User: The target is a lipocalin family protein from an unclassified Flavobacterium.

Target sequence: MKKNYILILLMVTLSLSISSCSNDDDNNSIESTWEATHEGLIVDGVETLTPISNEGGCDKNTITFLNNGTYTETYSEFNDSECATFSESGTWSKEGNSLTTKYTAYDDDEAVIAEILELNKSTLKLKYIHTDPQGKVVEIYVVVLKRK

Starting nanobody, numbered sequentially along the chain: QVQLQESGGGLVQAGGSLRLSCAASGHLSRINAMGWFRQAPGKEREFVGAIYLLLGYPSYADSVKDRFTISRDNAKNTVYLEMNNLKPEDTAVYYCAAKRRGASNVDNDKRYRYWGQGTQVTVSS

Structure prediction before any mutation:
């Protein structure tokens, strides 16, 4: 009884994550606006995350995924005395835990693939593997975003 | 805004050496790599090498891997390209560039947001 109760609670949390795989439009959908809150690296299998600060009180970086297969990234930088905001757009698709993005401003730009490490009602966690021109992994980057 | 200033270009005999510098200023917190590209007359711009700023990992194009070294001085926000055993085919305008943190690899020049004005390197036979 007690063990089944604990398993049900764990299955409920796993079911919320798995519900995004059923393509239902609920709170687990990636289609939302997400604010980046933490970033970091994985080095020798060890993950270290650091809060992203918004110098000068500038707006946080966001990613918005739209149902029509487009996405928009917004960045802000503090330039000497004020915030400058930049916006970039592209296409996205998701298959399982694989998120593919490509900027539409560059017809021949390569698609970028992220692994979704976490997607639930509040959190999107993405992993990017950076390689050198010879295909060797040189950096594993992680970003954590919160649903806005 | 990030500003990049190259220096150290010039005329050198084949087999000689040059050291290029790229000083970065402005708001560097979102920059994850700095790199070098070059363009010879009538040729496409090509990747030379880059360094990831957090871990200090350098990466190089195959054509320069054994002759060129990229290093950085964190205290001065400066990246160096040390070029040894120079050949006439290394003659080009060399550009410093900075890449925002994000998804793409360092050899994709379309993902570099900030560029220096370039410095000429000429290698005579």
């Amino acid at each position: 009884m007690k063990k089944n109760y604990i398993l049900i609670l764990l299955m409920v949390t796993l079911s919320l994550s798995i519900s995004s795989c059923s393509n239902d439009d609920d709170n687990n959908s990636i289609e939302s606006t997400w604010e980046a809150t933490h970033e970091g690296l994985i080095v020798d299998g060890v993950e270290t995350l650091t809060p992203i600060s918004n110098e000068g009180g500038c707006d946080k970086n966001t990613i918005t995924f739209l149902n029509n297969g487009t996405y928009t990234e917004t960045y802000s930088e503090f330039n000497d005395s004020e915030c400058a905001t930049f916006s970039e757009s592209g296409t996205w698709s998701k298959e399982g835990n694989s998120l593919t993005t490509k900027y539409t401003a560059y017809d021949d730009d390569e698609a970028v693939i992220a692994e979704i490490l976490e997607l639930n009602k509040s959190t999107l966690k993405l992993k990017y593997i950076h390689t050198d021109p010879q295909g060797k992994v040189v950096e594993i980057y992680v970003v954590v975003l919160k649903r806005k | 805004q990030v500003q990049l200033q190259e220096s150290g270009g010039g005329l050198v005999q084949a087999g000689g050496s040059l050291r290029l510098s790229c000083a970065a200023s402005g708001h560097l917190s979102r920059i994850n790599a700095m790199g070098w590209f070059r363009q010879a007359p009538g040729k496409e711009r090509e990747f030379v090498g880059a360094i990831y700023l957090l871990l200090g990992y350098p990466s190089y194009a195959d054509s320069v891997k054994d002759r060129f070294t990229i290093s950085r001085d964190n205290a001065k926000n400066t990246v160096y390209l040390e070029m040894n055993n120079l050949k006439p085919e290394d003659t080009a305008v060399y550009y410093c560039a900075a890449k925002r943190r994000g998804a793409s690899n360092v050899d994709n020049d379309k993902r570099y947001r900030y560029w220096g004005q370039g410095t000429q390197v000429t290698v005579s036979s």

Reply: All structures and effects on binding here are a prediction model's presumably reasonable guesses, not measurements.

User: What does N32H+A103F do?

Reply: This mutant outperforms the starting nanobody in silico. In CDR1, N32 only grazes the target, whereas H32 hydrogen bonds to target E139 and lies against Y141. In CDR3, A103 reaches only target Y128, while F103 also contacts I63, E73, Y141 and V143. The ring plausibly covers a largely hydrophobic patch of strands that alanine leaves bare, though neither edit can be credited alone. Both enter the parent sequence.

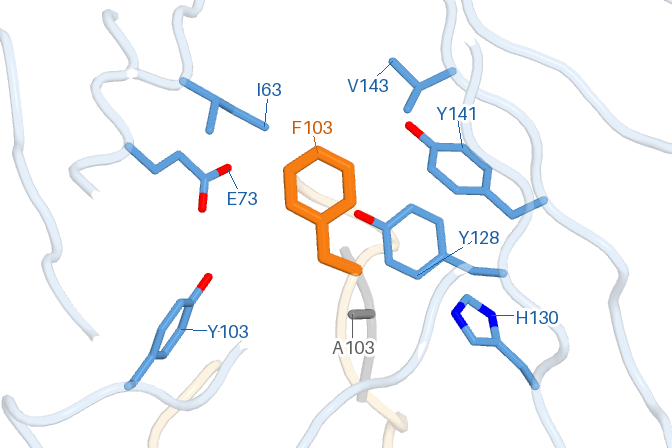
A103F near target I63, Y128, Y141 and V143, with the old side chain gray, the new one orange and target residues blue. In every panel, a dashed line is a polar contact in that particular model; only those that persist from model to model count as bonds in the text.

User: What about F103H+S104T in CDR3?

Reply: The pair is predicted to be deleterious. H103 touches target V112 and Y128 but gives up I63, E73, Y141 and V143, while T104 sits closer against V112 than serine does. The pose shifts, and binder G102 loses its backbone hydrogen bond to target H130. A smaller, more polar ring may suit the patch less well, but threonine could also contribute.

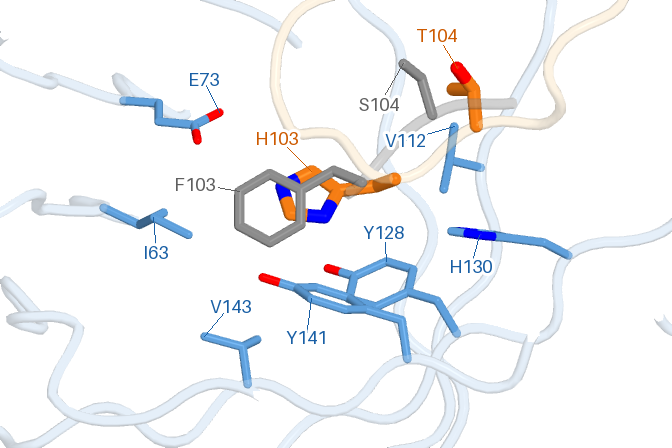
F103H+S104T among target I63, V112, Y128 and Y141.

User: And G102E+N105G, in the same loop?

Reply: It underperforms the parent sequence in silico. E102 keeps the backbone hydrogen bond to target H130, and G105, like the asparagine, only brushes target T131. However, the nanobody moves, breaking the hydrogen bonds from its H32 to target E139 and its Y60 to target Q134. Swapping glycines in and out may change the loop's preferred shape.

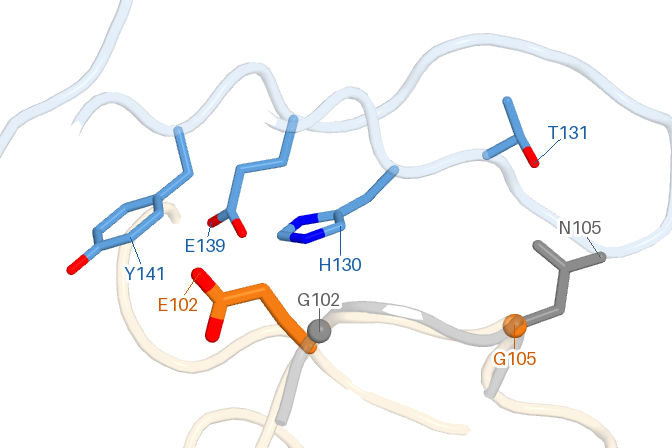
G102E+N105G near target H130 and T131, with the old binder laid onto the new pose.

User: How does S29L in CDR1 fare?

Reply: It is predicted to be harmful. S29 hydrogen bonds to E55 in a target loop, whereas leucine makes only glancing contact. A hydrocarbon side chain cannot replace a hydroxyl as the partner of a carboxylate, which probably explains the cost.

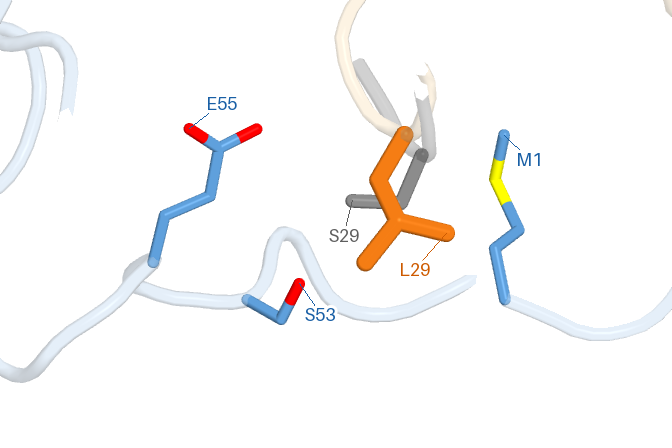
S29L beside target S53 and E55.

User: What happens with R113P in CDR3?

Reply: The prediction is that it destabilizes the complex. R113 hydrogen bonds to target Y75 and rests against Y75 and F86, while proline makes no lasting contact. The pose changes, and binder R101 loses its salt bridge to target E73. Removing a long, positive side chain and constraining the backbone could both matter.

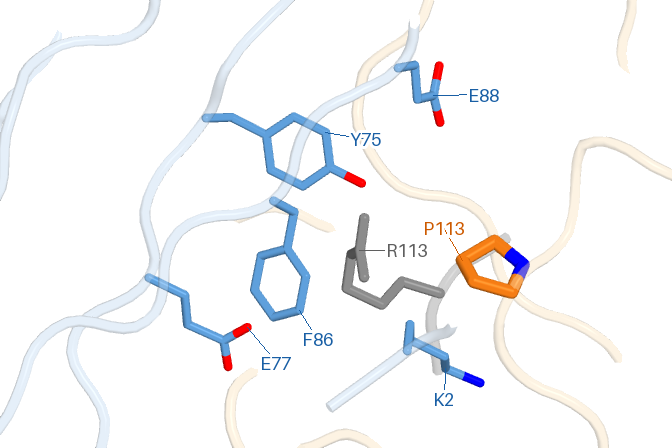
R113P near target Y75, E77, F86 and E88.

User: What does R30S in CDR1 do?

Reply: This edit is predicted to be beneficial. R30 hydrogen bonds to target N61 and the backbone of S76, whereas serine has no persistent partner. Binder R113 gains a salt bridge to target E77, but R101 loses its bridge to E73 and F103 slips off V143. These contacts do not readily explain the gain. S30 joins the parent sequence.

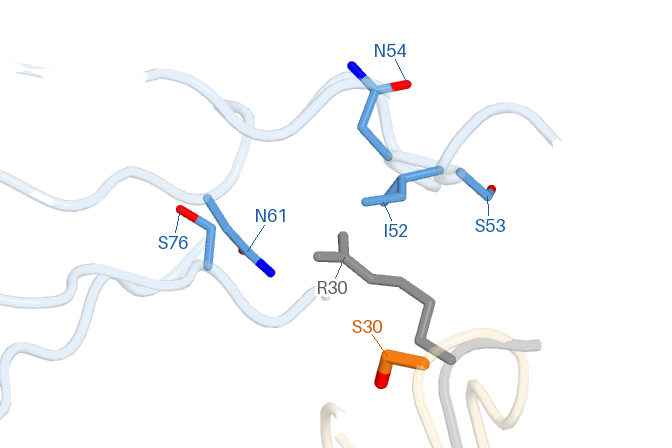
R30S near target N54, N61 and S76.

User: How about S30R+R101K?

Reply: This mutant underperforms by a wide margin in silico. The restored R30 hardly reaches target N61. In CDR3, R101 only skims target A36, N61 and Y141, while K101 forms a salt bridge with E39. Binder Q1 loses its backbone hydrogen bond to target F78, and R113 and Y114 lose contacts with E77. This mutant alone cannot separate the two edits.

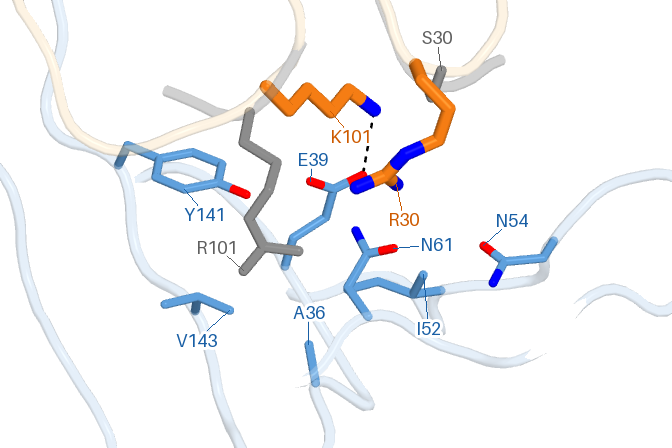
S30R+R101K near target E39, N61 and Y141.

User: And Y52F in CDR2?

Reply: It is predicted to be strongly deleterious. Both rings lie against target H130, V138 and E139, so the local contacts do not explain the result. Farther away, binder Q1, R113 and Y114 again lose contacts with target F78 and E77. The hydroxyl may suit these partly polar surroundings, although no hydrogen bond from it is apparent.

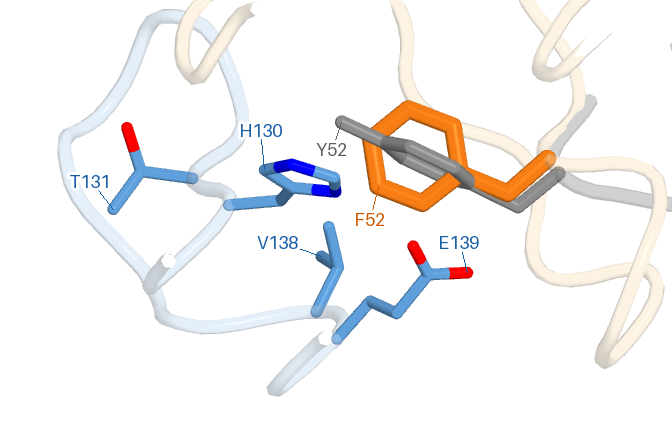
Y52F beside target H130, V138 and E139.

User: What does R101K do by itself?

Reply: It is predicted to destabilize the complex markedly, so a large drop does not require S30R. Lysine again pairs with target E39, replacing arginine's faint contacts. Binder F103 comes away from target Y128, and the Q1 bond to target F78 and the R113 bridge to E77 disappear. The new salt bridge may come at the expense of how CDR3 sits.

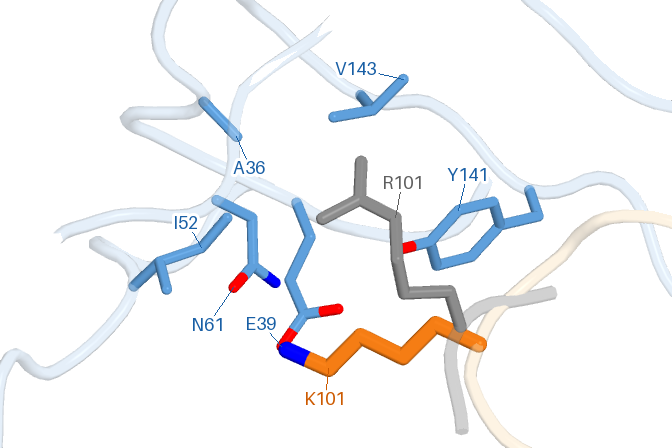
R101K near target A36, E39, N61 and Y141.

User: What about F103I+S104T?

Reply: The predicted effect is very harmful. F103 contacts target E73, Y128 and Y141, whereas isoleucine only grazes the target's Y103 and H130. T104 leans on H130, which serine scarcely reaches. Hydrophobicity alone seems insufficient at binder position 103, where a broad ring may fit better. Both replacements of F103 come with S104T, however, so the cause remains uncertain.

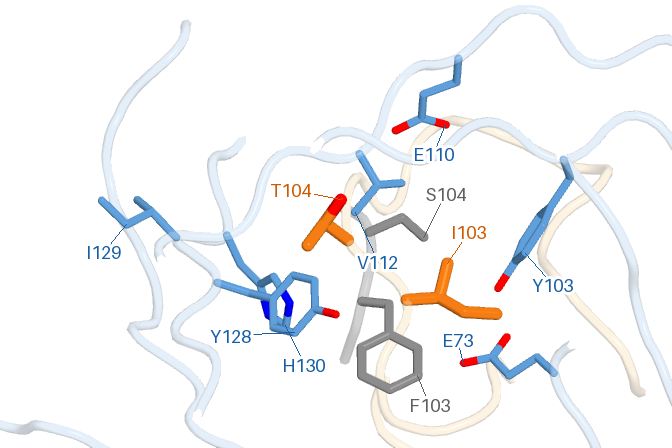
F103I+S104T near target E73, Y103, Y128 and H130.

User: How does L54Q in CDR2 fare?

Reply: It outperforms the parent sequence in silico and is carried forward. Glutamine rests on target L41 just as leucine does. The differences appear in CDR3, where R101 gains salt bridges to target E73 and E88 and F103 regains V143. An amide may be more comfortable here if the site is partly exposed, but the contacts do not show how the effect reaches CDR3.

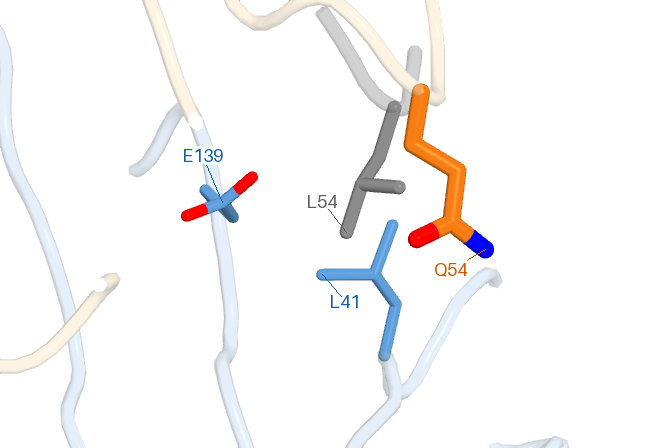
L54Q near target L41 and E139.

User: What happens with G102E alone?

Reply: It is predicted to be highly deleterious. The backbone hydrogen bond from G102 to target H130 disappears, and glutamate instead lies against target Y103. The pose shifts, separating binder H32 from target Y141 and binder Y52 from target E139. Both mutants carrying E102 move and lose ground, suggesting that this spot needs glycine's compactness or flexibility, or tolerates negative charge poorly.

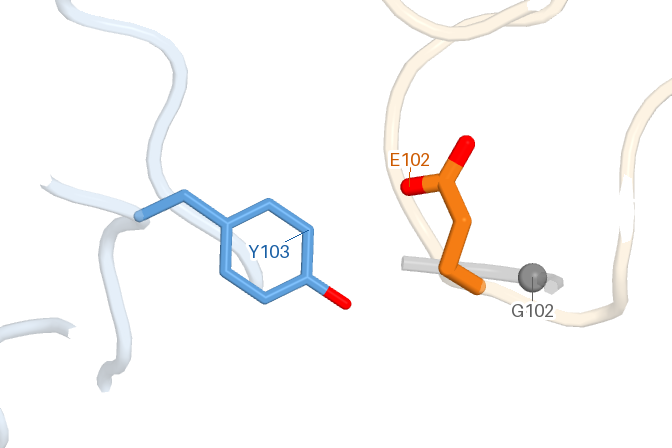
G102E beside target Y103, with the old binder laid onto the new pose.

User: And S104N?

Reply: In silico, it greatly underperforms the parent sequence. S104 lightly touches target V112 and H130, while N104 makes a backbone hydrogen bond with T131. The nanobody also repositions, losing contacts from its Q1, H27 and Q54 to target F78, E55 and L41, respectively. A larger residue may not fit without displacing the loop, which is also consistent with the S104T mutants.

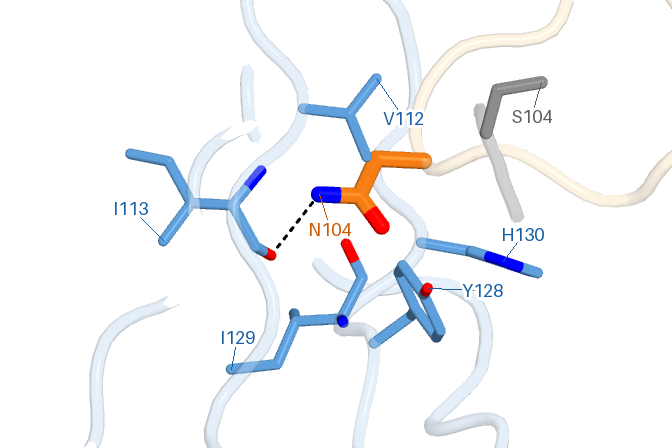
S104N near target V112, Y128 and H130.

User: What does Y52F do with Q54 present?

Reply: Again, it is predicted to be very harmful. Phenylalanine retains tyrosine's contacts with target H130, V138 and E139, while binder L55 leaves target V43 and R100 loses its hydrogen bond to the backbone of target S76. The preference for tyrosine holds in both backgrounds, still without a clear local explanation.

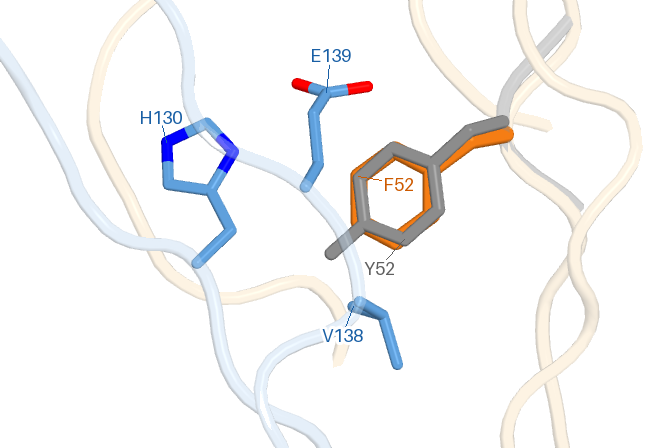
Y52F with target H130, V138 and E139.

User: And R101K in this background?

Reply: The model predicts strong destabilization of the complex. Here R101 bridges target E73 and E88 and lies against Y75, and lysine trades these for E39. Binder H32 also leaves target Y141. Every K101 mutant pairs with E39 and fares much worse, so charge alone seems inadequate. Arginine's longer reach and broad guanidinium group may position CDR3 better.

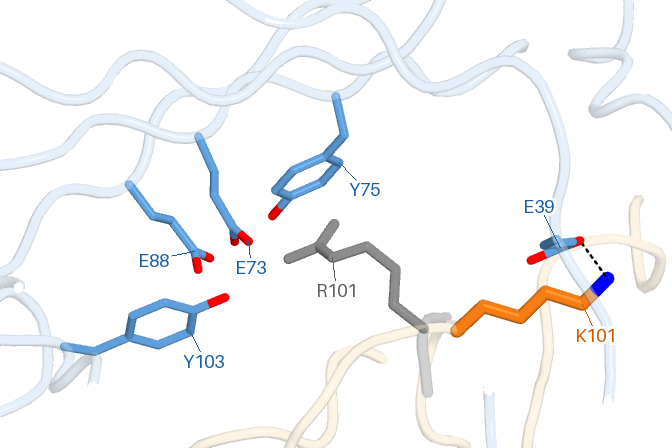
R101K among target E39, E73, Y75 and E88.

User: What about R111K in CDR3?

Reply: It is predicted to be deleterious. R111 rests against target Y103, whereas lysine forms a salt bridge with D109 in a target loop. Binder R101 also loses its bridges to target E73 and E88. Arginine's flat end may suit the aromatic surface and help hold CDR3 in place.

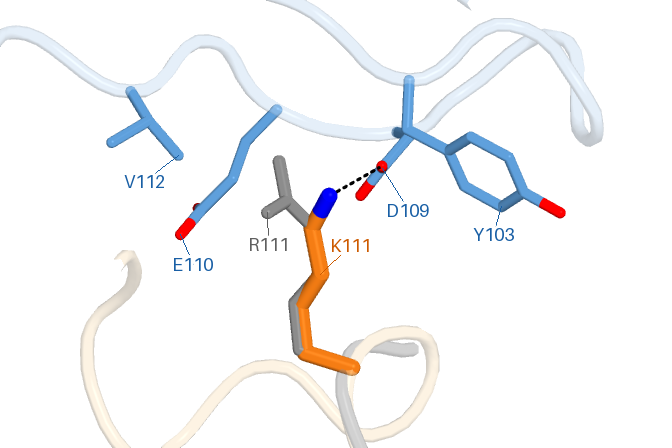
R111K near target Y103, D109 and E110.

User: Which design is best overall?

Reply: The parent sequence carrying R30S+N32H+L54Q+A103F, which far outperforms the starting nanobody in silico and has a confidently predicted interface.

Final sequence: QVQLQESGGGLVQAGGSLRLSCAASGHLSSIHAMGWFRQAPGKEREFVGAIYLQLGYPSYADSVKDRFTISRDNAKNTVYLEMNNLKPEDTAVYYCAAKRRGFSNVDNDKRYRYWGQGTQVTVSS

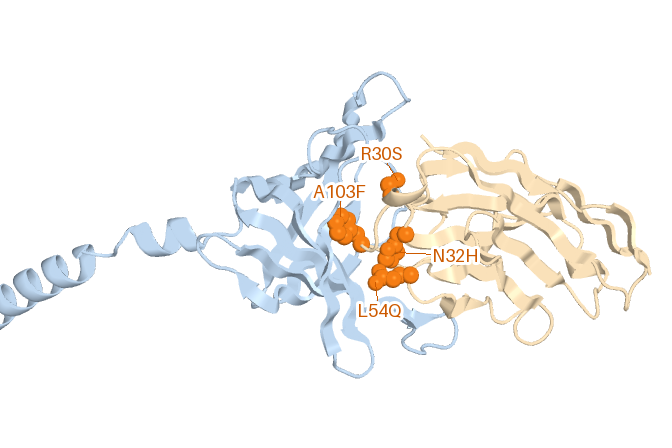
The whole final complex, with the target pale blue, the binder pale orange and side chains that differ from the start as orange spheres.

User: What does this target want from a binder?

Reply: The predictions favor a CDR3 that combines aromatic packing with arginines. Binder F103 covers the strand patch around target I63, Y128, Y141 and V143. R101 pairs with target E73 and E88, R100 and R113 with E77, and R111 rests on target Y103. Small residues are favored on either side of F103, with G102 bonding through its backbone to target H130 and serine at 104.

In CDR1, the predictions favor a hydrogen bond donor at 29 for target E55 and serine over arginine at 30. H32 engages target E139 and Y141, though its benefit is seen only together with F103. In CDR2, they favor tyrosine at 52, against target H130, V138 and E139, and glutamine over leucine at 54.

They disfavor lysine at 101 or 111, phenylalanine at 52, leucine at 29, glutamate at 102, asparagine at 104 and proline at 113, as well as histidine or isoleucine at 103 when paired with T104. Even on this acidic target, a new salt bridge is not predicted to help when contacts elsewhere are lost with it.